Editing an antibody Fv against V-type ATP synthase subunit F

The target is subunit F of the V-type ATP synthase from Thermocladium, possibly a single domain of it.

Target sequence: MRVVTIGDDRTVTALKLLGIEGYAVKSPGDAVKLINSFLEDPDVAGIFISSSIMDGIRDYVDKVKERRRTPMLMEFPSLEGAEYKPIDYLKTLRSALGM

Starting Fv, heavy and light variable domains: VH: QVQLQQSGAELMKPGASVKISCKATGYDPVGDFVEWVKQRPGHGLEWIGEILPYYGDTNYNEKFKGKATFTADTSSNTAYMQLSSLTSEDSAVYYCARTDFLEPYNPIYWGQGTSVTVSS VL: DIKMTQSPSSMYASLGERVTITCKASQDIRSAVSWFQQKPGKSPKTLIYRASNLKDGVPSRFSGSGSGQDYSLTISSLEYEDMGIYYCLQILYTPLTFGSGTKLEIK

Predicted structure:
Amino acid sequence: MRVVTIGDDRTVTALKLLGIEGYAVKSPGDAVKLINSFLEDPDVAGIFISSSIMDGIRDYVDKVKERRRTPMLMEFPSLEGAEYKPIDYLKTLRSALGM
Amino acid sequence: QVQLQQSGAELMKPGASVKISCKATGYDPVGDFVEWVKQRPGHGLEWIGEILPYYGDTNYNEKFKGKATFTADTSSNTAYMQLSSLTSEDSAVYYCARTDFLEPYNPIYWGQGTSVTVSS
Amino acid sequence: DIKMTQSPSSMYASLGERVTITCKASQDIRSAVSWFQQKPGKSPKTLIYRASNLKDGVPSRFSGSGSGQDYSLTISSLEYEDMGIYYCLQILYTPLTFGSGTKLEIK
Repeated sequence: MRVVTIGDDRTVTALKLLGIEGYAVKSPGDAVKLINSFLEDPDVAGIFISSSIMDGIRDYVDKVKERRRTPMLMEFPSLEGAEYKPIDYLKTLRSALGM
Repeated sequence: QVQLQQSGAELMKPGASVKISCKATGYDPVGDFVEWVKQRPGHGLEWIGEILPYYGDTNYNEKFKGKATFTADTSSNTAYMQLSSLTSEDSAVYYCARTDFLEPYNPIYWGQGTSVTVSS
Repeated sequence: DIKMTQSPSSMYASLGERVTITCKASQDIRSAVSWFQQKPGKSPKTLIYRASNLKDGVPSRFSGSGSGQDYSLTISSLEYEDMGIYYCLQILYTPLTFGSGTKLEIK
């Protein structure tokens, strides 16, 4: 059982610098397609979606949550849209991902 | 079950445009992509692209950028593909297809196909 | 782009034989493969989705297996109605890509 992380390019790049693998998406369609593929993966227990991506797909995510208990869909702060020093963002990210 | 009903066959002249419809029942536009596929004898099956109707997002195969344009009307559960500047190379059977994102394992459903013939 | 290498391109088989058709993806596609049958002049008919799930209404003699890059469709006991062309399709990465097809004939 594992968790996957989905975010914008900048957020995923920051995750890579921490040794965390994430999936970069550019649009609502790309995000939905990728999440759809994980909904059917029995090894995926959770999907963390950065705020920048979540903001564009809330109706889709709400529909998934209405119909499914697993995987868990969780929001975490993106690098964009907030003032973060690198260390502060890393602390926030670790807390949001349960690390 | 999901059903996809496509518009009827089209006989077209070179240089014209044609718009093919794909009406779906029992689907949710918020998470279900509509895929468009071209089939010609001797050329196999080619993915043209897709649209996510609720968000309007499209992905085009590079081969078909400028040729195909996707739109959707979520109120009628209908997706459209327009083919522009028709040539004999566009003569084919065109299929719409989609997965149901809420059904387990996301089964794929096919439309009946729309034949487009471009006169030489 | 993900290349789907399907084999064989065609085959002749006898009624009652076990038939296996394979698709190899150029990279891991996490079982996001569908198998469909197409009869002359007809639309495709999905048989198997997500590698191993039998679509409702499809005879149980059809089965799918595989993971990673290697997938197969098996007909346990060939029947006359199984003639047609079989395709695999990966749906994980855009562009979506098809195998080249396997024409199955019974004689």

The site is mostly helical, spanning Pro28 to Leu39 and Gly56 to Arg67, with nearby strand and loop residues such as Arg2, Glu40 and Asp41. Binder residues are labelled heavy or light, and all others belong to the target. Numbering is sequential along each chain. Nothing here has been made or tested; structures and binding effects alike are predicted. The starting Fv is the first lead.

Step 1. Heavy Gly31→Asn + heavy Tyr54→Arg: no predicted change from the current lead. In CDR-H1, heavy Gly31 makes a backbone hydrogen bond to target Asn36, while the asparagine has no steady contact. In CDR-H2, heavy Tyr54 packs against and hydrogen-bonds to Asp59. Arginine forms a salt bridge there but sits near the like-charged Lys63, which also loses its bridge to heavy Asp28. Gains and losses may cancel, and the lead stays.

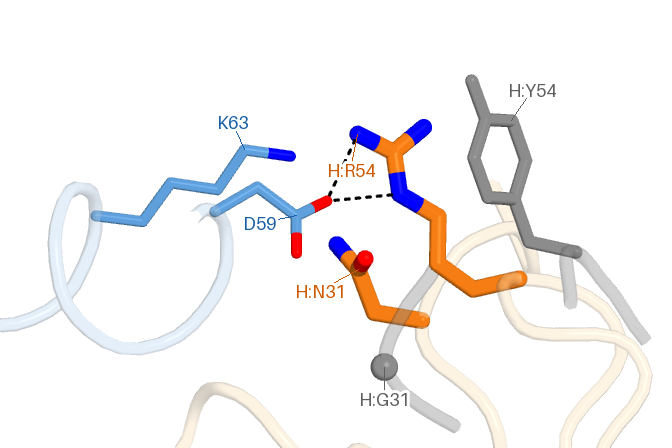
Heavy Gly31→Asn + heavy Tyr54→Arg near Asp59 and Lys63, with old side chains gray, new ones orange and target residues blue. Throughout, dashed lines are the polar contacts of just the one model drawn; the text goes by what most predictions agree on, which may be fewer bonds.

Step 2. Binding-wise, the heavy Tyr55→Trp + heavy Asn59→His variant is predicted to be severely impaired. It has no reliable pose and is dropped. Heavy Tyr55 lies against target Pro28, Val32, Ile57 and Tyr60 and hydrogen-bonds to the Tyr60 backbone, whereas heavy Asn59 has no steady contact. The larger tryptophan, lacking a hydroxyl, is the likelier cause.

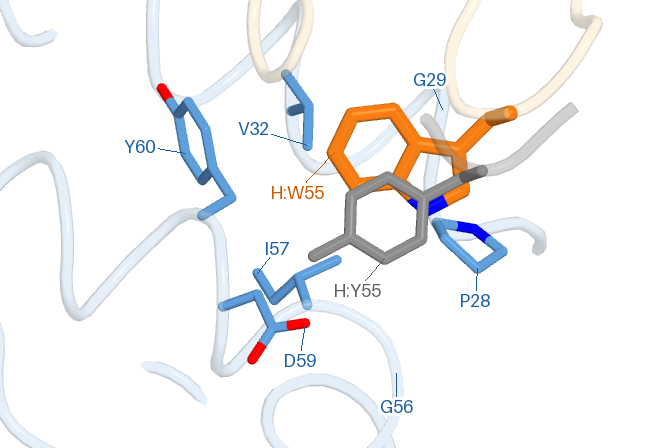
Heavy Tyr55→Trp beside target Pro28, Val32, Ile57 and Tyr60.

Step 3. Modeling suggests that, upon heavy Leu102→Phe + light Arg50→Tyr, the binder loses much of its affinity. In CDR-H3, heavy Leu102 packs against target Lys63 and Arg67, but phenylalanine keeps only Arg67. In CDR-L2, tyrosine still touches Glu40 but lacks the arginine's hydrogen bond to its backbone. Losing a positive charge beside this acidic residue may also matter. Neither edit is kept.

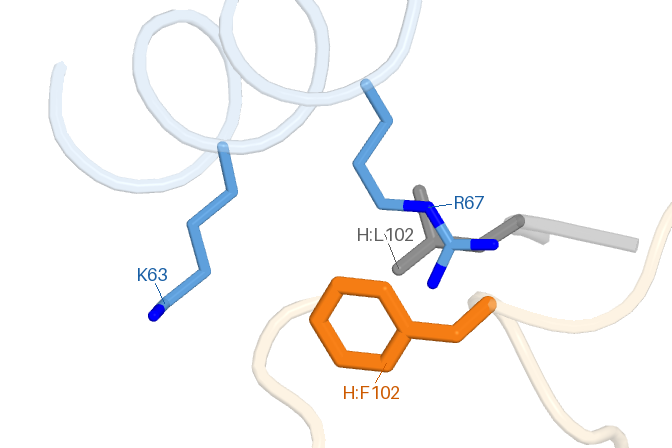
Heavy Leu102→Phe with target Lys63 and Arg67.

Step 4. Heavy Tyr54→Phe + heavy Tyr55→Phe: a large predicted regression from the current lead. The rings remain, but their hydroxyls go, and no dependable pose emerges. The tyrosines' hydrogen bonds to target Asp59 and the Tyr60 backbone may help locate CDR-H2, though this pair cannot show which matters more. The lead is unchanged.

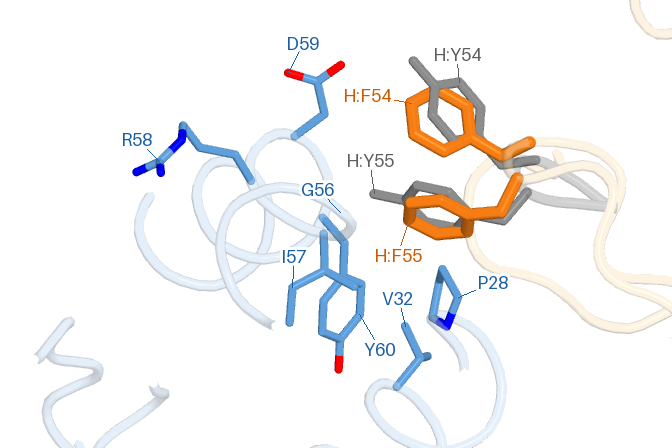
Heavy Tyr54→Phe + heavy Tyr55→Phe near target Val32, Ile57, Asp59 and Tyr60.

Step 5. The heavy Phe33→Trp + heavy Asp57→Ile variant is expected to bind far more weakly. Its placement is uncertain, and it is set aside. Heavy Phe33 rests on target Gly29 and Lys33, where a larger ring may not fit. Heavy Asp57 hydrogen-bonds to Ser27 and the Gly29 backbone at the start of a helix. Such sites generally suit aspartate, and an isoleucine side chain cannot accept those bonds.

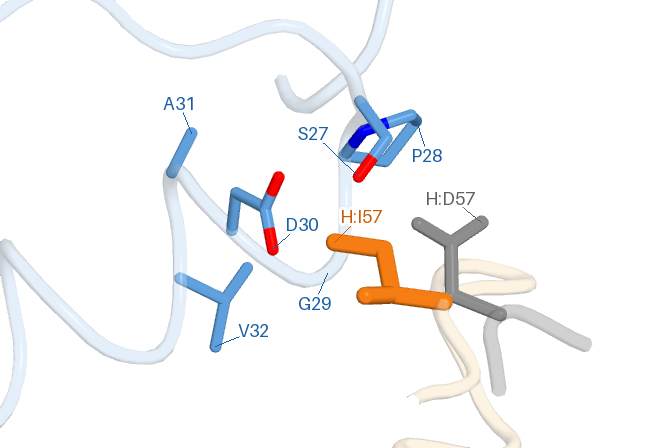
Heavy Asp57→Ile overlaid on the lead's pose, by target Ser27, Pro28 and Gly29.

Step 6. Upon heavy Asp57→Arg + light Arg50→Trp, modeled affinity falls sharply. No credible pose remains, so the lead stands. Arginine puts a long, positive side chain where the short acid meets target Ser27 and Gly29, while tryptophan removes the positive charge beside Glu40. Either could be responsible.

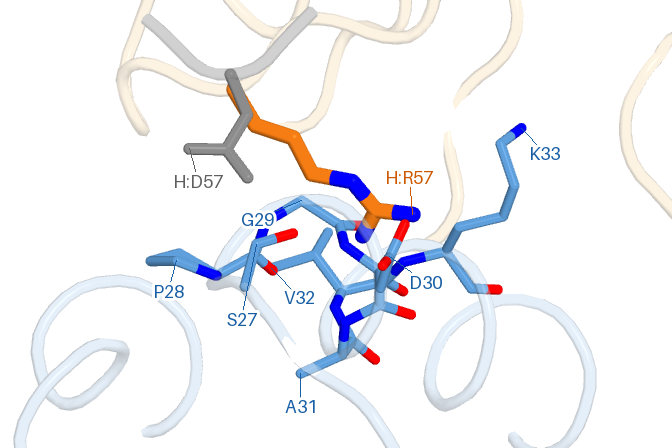
Heavy Asp57→Arg overlaid on the lead's pose, near target Ser27, Gly29 and Lys33.

Step 7. Heavy Glu50→Thr + heavy Asn106→Ser: a steep predicted regression from the current lead. The variant cannot be placed reliably and is discarded. Threonine cannot reproduce the salt bridge from heavy Glu50 to target Lys33, and serine shortens a side chain that rests against Glu40. Leaving the lysine without that partner is a plausible cost.

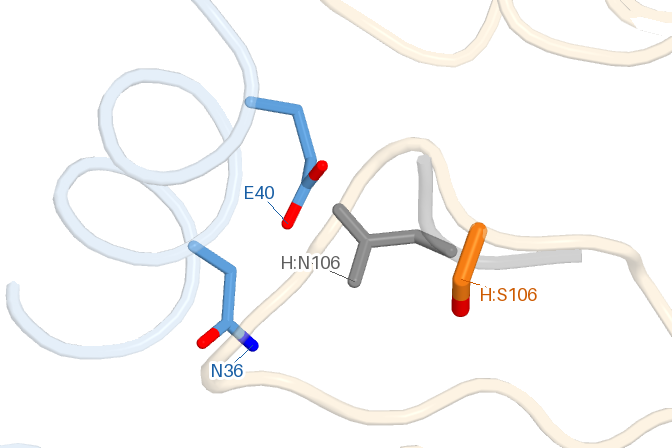
Heavy Asn106→Ser overlaid on the lead's pose, with target Asn36 and Glu40.

Step 8. Binding of the heavy Leu52→Lys + heavy Tyr54→Leu variant is computed to be badly impaired. Its pose is unresolved, and neither edit carries forward. Lysine brings charge to a nonpolar contact with target Val32, close to the positive Lys33. Leucine offers Asp59 neither a ring nor a polar group. Both mismatches could contribute.

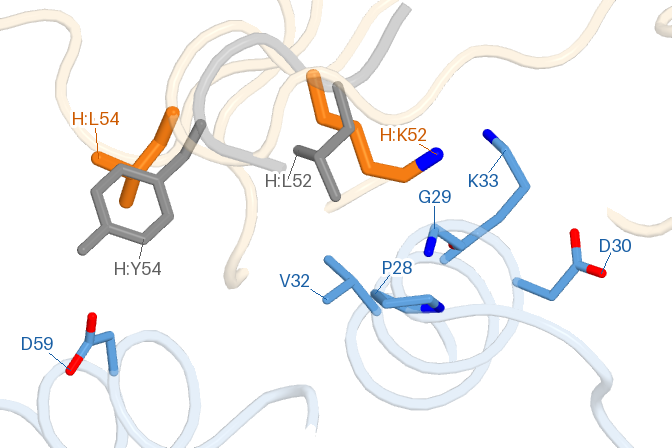
Heavy Leu52→Lys + heavy Tyr54→Leu overlaid on the lead's pose, near target Val32, Lys33 and Asp59.

Step 9. Modeling suggests that, upon heavy Tyr54→Phe + heavy Pro104→Arg, the binder loses affinity. Phenylalanine keeps the packing against target Asp59 without the hydrogen bond. Heavy Pro104 only grazes Glu40, and its replacement lands near the like-charged Arg68. Repulsion or a looser CDR-H3 could explain the decline. The lead stays.

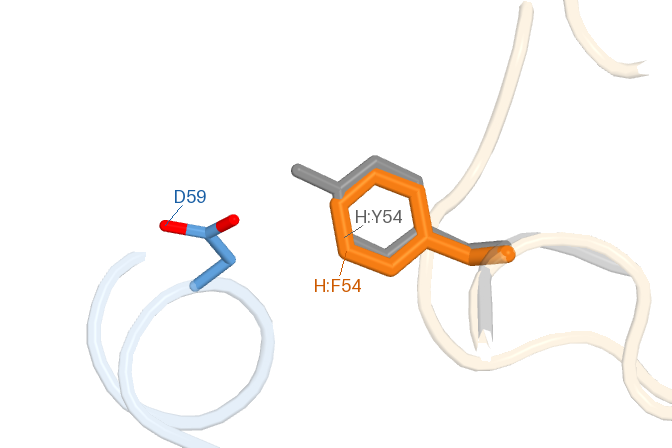
Heavy Tyr54→Phe against target Asp59.

Step 10. Heavy Tyr55→Phe + light Arg50→Leu: a large predicted regression from the current lead. The edits remove groups that can hydrogen-bond to the target backbone at Tyr60 and Glu40, and no trustworthy pose is found. Both positions have featured in earlier losses, so the cause remains ambiguous. The pair is dropped.

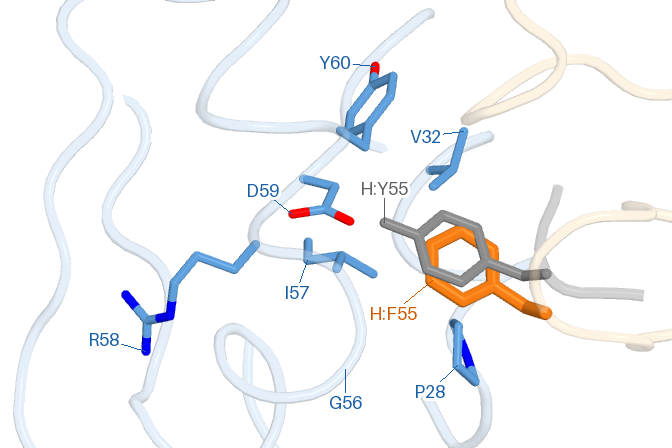
Heavy Tyr55→Phe among target Pro28, Val32, Ile57 and Tyr60.

Step 11. Binding-wise, the heavy Asp28→Met + heavy Phe101→Gln variant is predicted to be heavily impaired. It has no settled pose and is not kept. Methionine cannot form the salt bridge to target Lys63, but that bridge also disappears in step 1 without a net penalty. Suspicion falls more on glutamine, a polar replacement for a ring packed against Tyr60, Lys63 and Val64.

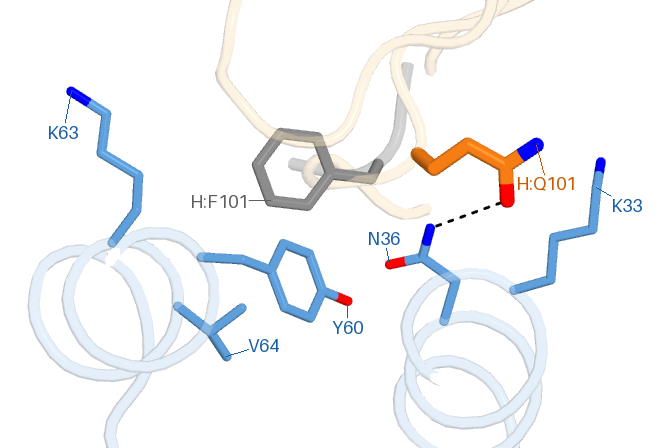
Heavy Phe101→Gln near target Tyr60, Lys63 and Val64.

Step 12. Upon heavy Asp28→Tyr + heavy Gly31→Trp, the binder roughly retains its modeled affinity. Tyrosine makes no steady contact, so the bridge to target Lys63 goes. Tryptophan trades the glycine's bond to Asn36 for packing against Asp59, Tyr60 and Lys63, while heavy Val30 and heavy Tyr55 stop packing on Tyr60. The new ring seems to redistribute contact more than add it, and the lead stays.

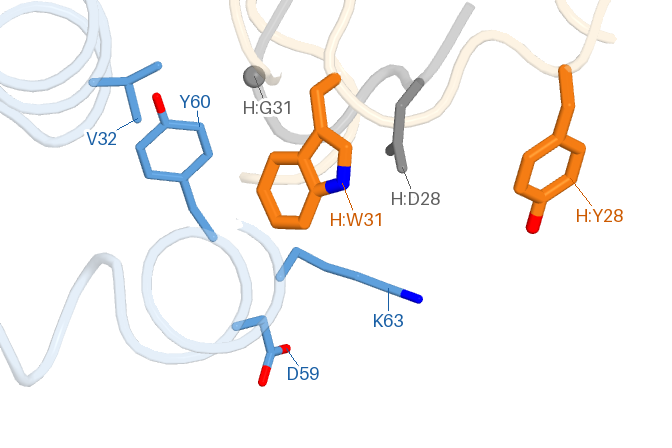
Heavy Asp28→Tyr + heavy Gly31→Trp by target Asp59, Tyr60 and Lys63.

Step 13. Heavy Glu103→Gly + light Ala32→Met: a predicted improvement on the current lead. Heavy Glu103 only brushes target Glu40, another acid, whereas glycine makes a backbone hydrogen bond to Asn36. Heavy Phe101 gains a backbone bond to Asn36 too, as heavy Gly31 loses its own. In CDR-L1, methionine reaches Ser37, where alanine has no steady contact. A more flexible, less acidic CDR-H3 and the extra packing may both help. The pair becomes the current lead.

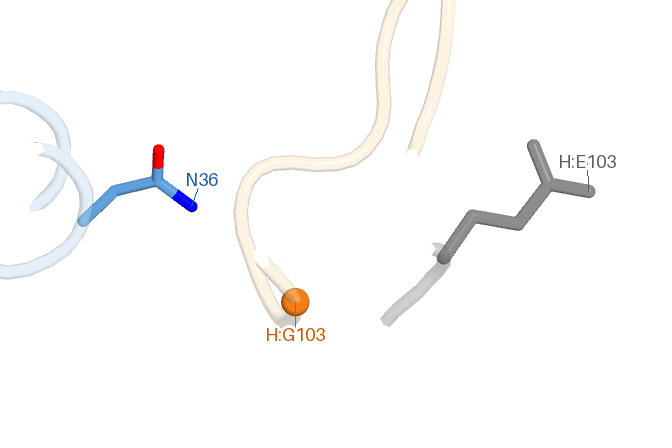
Heavy Glu103→Gly beside target Asn36.

Step 14. Binding-wise, the heavy Asp28→Thr + heavy Pro29→Ser variant is predicted to be improved. Neither new residue holds a target contact, and the salt bridges that heavy Asp28 makes with Lys63 and Arg67 in the lead are lost. Heavy Tyr55, however, gains hydrogen bonds to the Ile57 and Asp59 backbone. The benefit may be indirect, with a relaxed CDR-H1 letting CDR-H2 seat better. Both edits join the current lead.

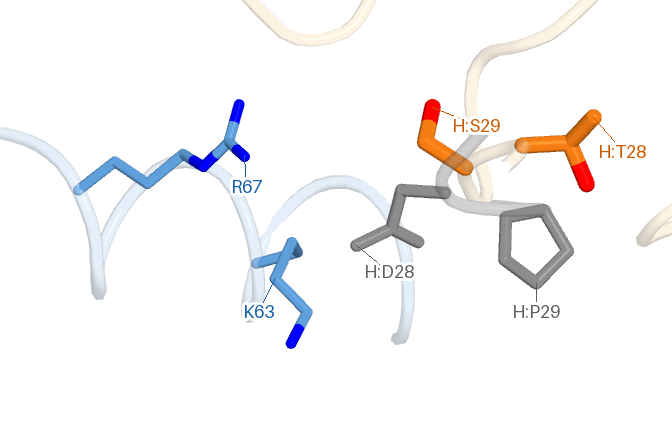
Heavy Asp28→Thr + heavy Pro29→Ser with target Lys63 and Arg67.

Step 15. Modeling suggests that, upon heavy Tyr55→Arg + light Arg30→Phe, the binder loses much of its affinity. No reliable pose survives, and the lead holds. Heavy Tyr55 both packs and hydrogen-bonds along target Gly56 to Tyr60, a fit that flexible arginine may not match. Light Arg30 hydrogen-bonds to Ser37, packs against Phe38 and pairs with Asp41. Phenylalanine would relieve its like-charge encounter with Arg2 but forfeit those polar bonds.

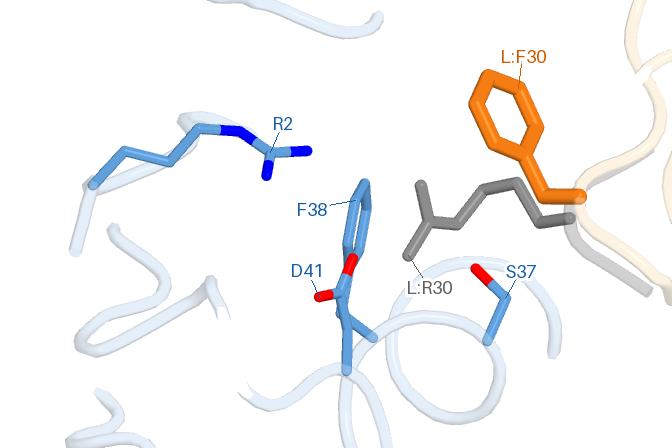
Light Arg30→Phe overlaid on the lead's pose, among target Arg2, Ser37, Phe38 and Asp41.

Step 16. Heavy Thr99→Ile + heavy Phe101→Tyr: essentially no predicted change from the current lead. Heavy position 99 has no steady target contact either way. Tyrosine preserves the packing against Lys33 and Asn36 and the backbone hydrogen bonds involving Asn36 and Tyr60, suggesting that either ring serves. Elsewhere, hydrogen bonds to Asp30 and Asn36 appear, while heavy Glu35 loses its salt bridge to Lys33. The edits are not adopted.

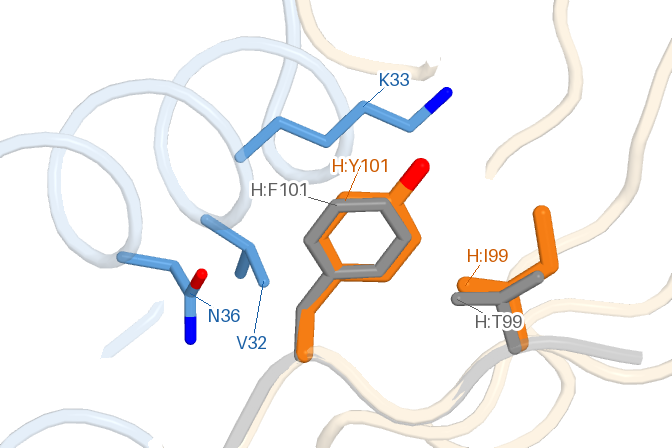
Heavy Thr99→Ile + heavy Phe101→Tyr near target Val32, Lys33 and Asn36.

Step 17. Predicted binding of the heavy Glu35→Asp + heavy Tyr54→Phe variant is about unchanged. The shorter aspartate no longer reaches target Lys33, though heavy Glu50 still does. Phenylalanine again packs against Asp59 without a hydrogen bond. That hydroxyl looks dispensable here, which points tentatively to the partner edits in steps 4 and 9. The lead stays.

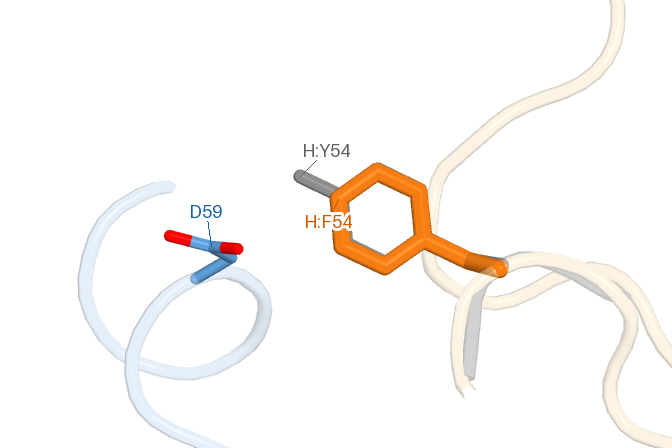
Heavy Tyr54→Phe next to target Asp59.

Step 18. Upon heavy Tyr55→Trp + light Leu92→Tyr, modeled affinity drops steeply. The pose becomes uncertain, and both edits are discarded. Tryptophan may disrupt the tyrosine's hydrogen bonds to the target backbone at Ile57, Asp59 and Tyr60. In CDR-L3, tyrosine may crowd the spot where light Leu92 packs against Lys33 and Leu34.

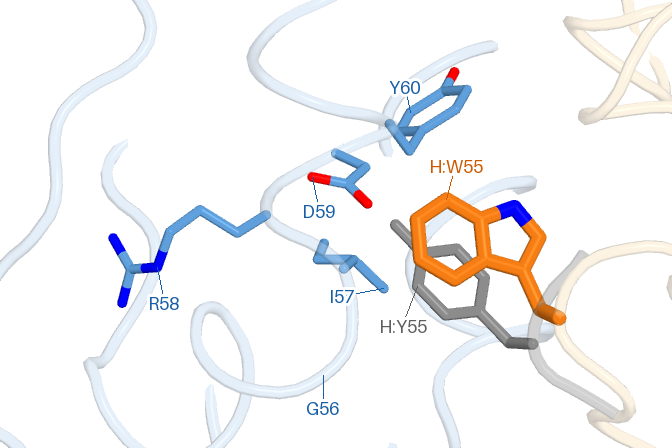
Heavy Tyr55→Trp overlaid on the lead's pose, along target Gly56 to Tyr60.

The best design overall is the lead from step 14, carrying heavy Asp28→Thr + heavy Pro29→Ser + heavy Glu103→Gly + light Ala32→Met. It is predicted to bind better than the starting Fv, and its interface is modeled with confidence.

Final sequence: VH: QVQLQQSGAELMKPGASVKISCKATGYTSVGDFVEWVKQRPGHGLEWIGEILPYYGDTNYNEKFKGKATFTADTSSNTAYMQLSSLTSEDSAVYYCARTDFLGPYNPIYWGQGTSVTVSS VL: DIKMTQSPSSMYASLGERVTITCKASQDIRSMVSWFQQKPGKSPKTLIYRASNLKDGVPSRFSGSGSGQDYSLTISSLEYEDMGIYYCLQILYTPLTFGSGTKLEIK

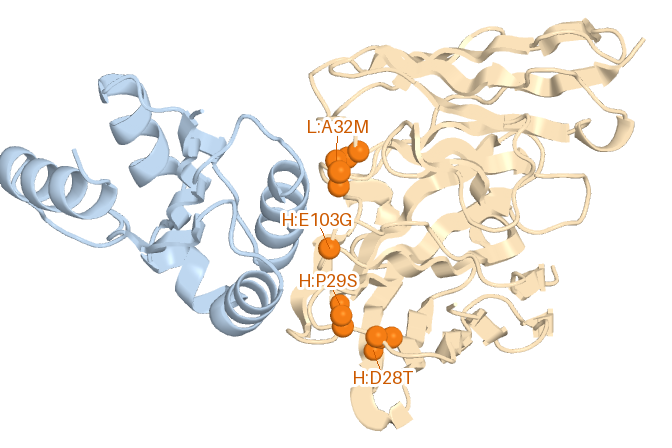
The final complex, with the target pale blue, the binder pale orange and side chains that differ from the start as orange spheres.

Because every edit comes paired, what this target wants is inferred. The predictions favor tyrosine at heavy 55, packing and hydrogen-bonding along target Ile57 to Tyr60; every variant that replaces it loses its pose. They favor phenylalanine or tyrosine at heavy 101, and glycine at heavy 103 together with methionine at light 32, against Asn36 and Ser37. Threonine and serine at heavy 28 and 29 do well without a steady contact.

Around this core, the models favor acids at heavy 50 for Lys33 and heavy 57 for the helix start at Gly29, and arginines at light 30 for Ser37 and Asp41 and light 50 near Asn36 and Glu40. Heavy 54 can tolerate tyrosine, phenylalanine or arginine beside Asp59, and salt bridges from heavy 28 and 35 appear optional. The predictions argue against nonpolar replacements for the favored charged residues, bulkier side chains at heavy 33, heavy 102 or light 92, and added positive charge at heavy 52 or 104, near the target's own lysines and arginines.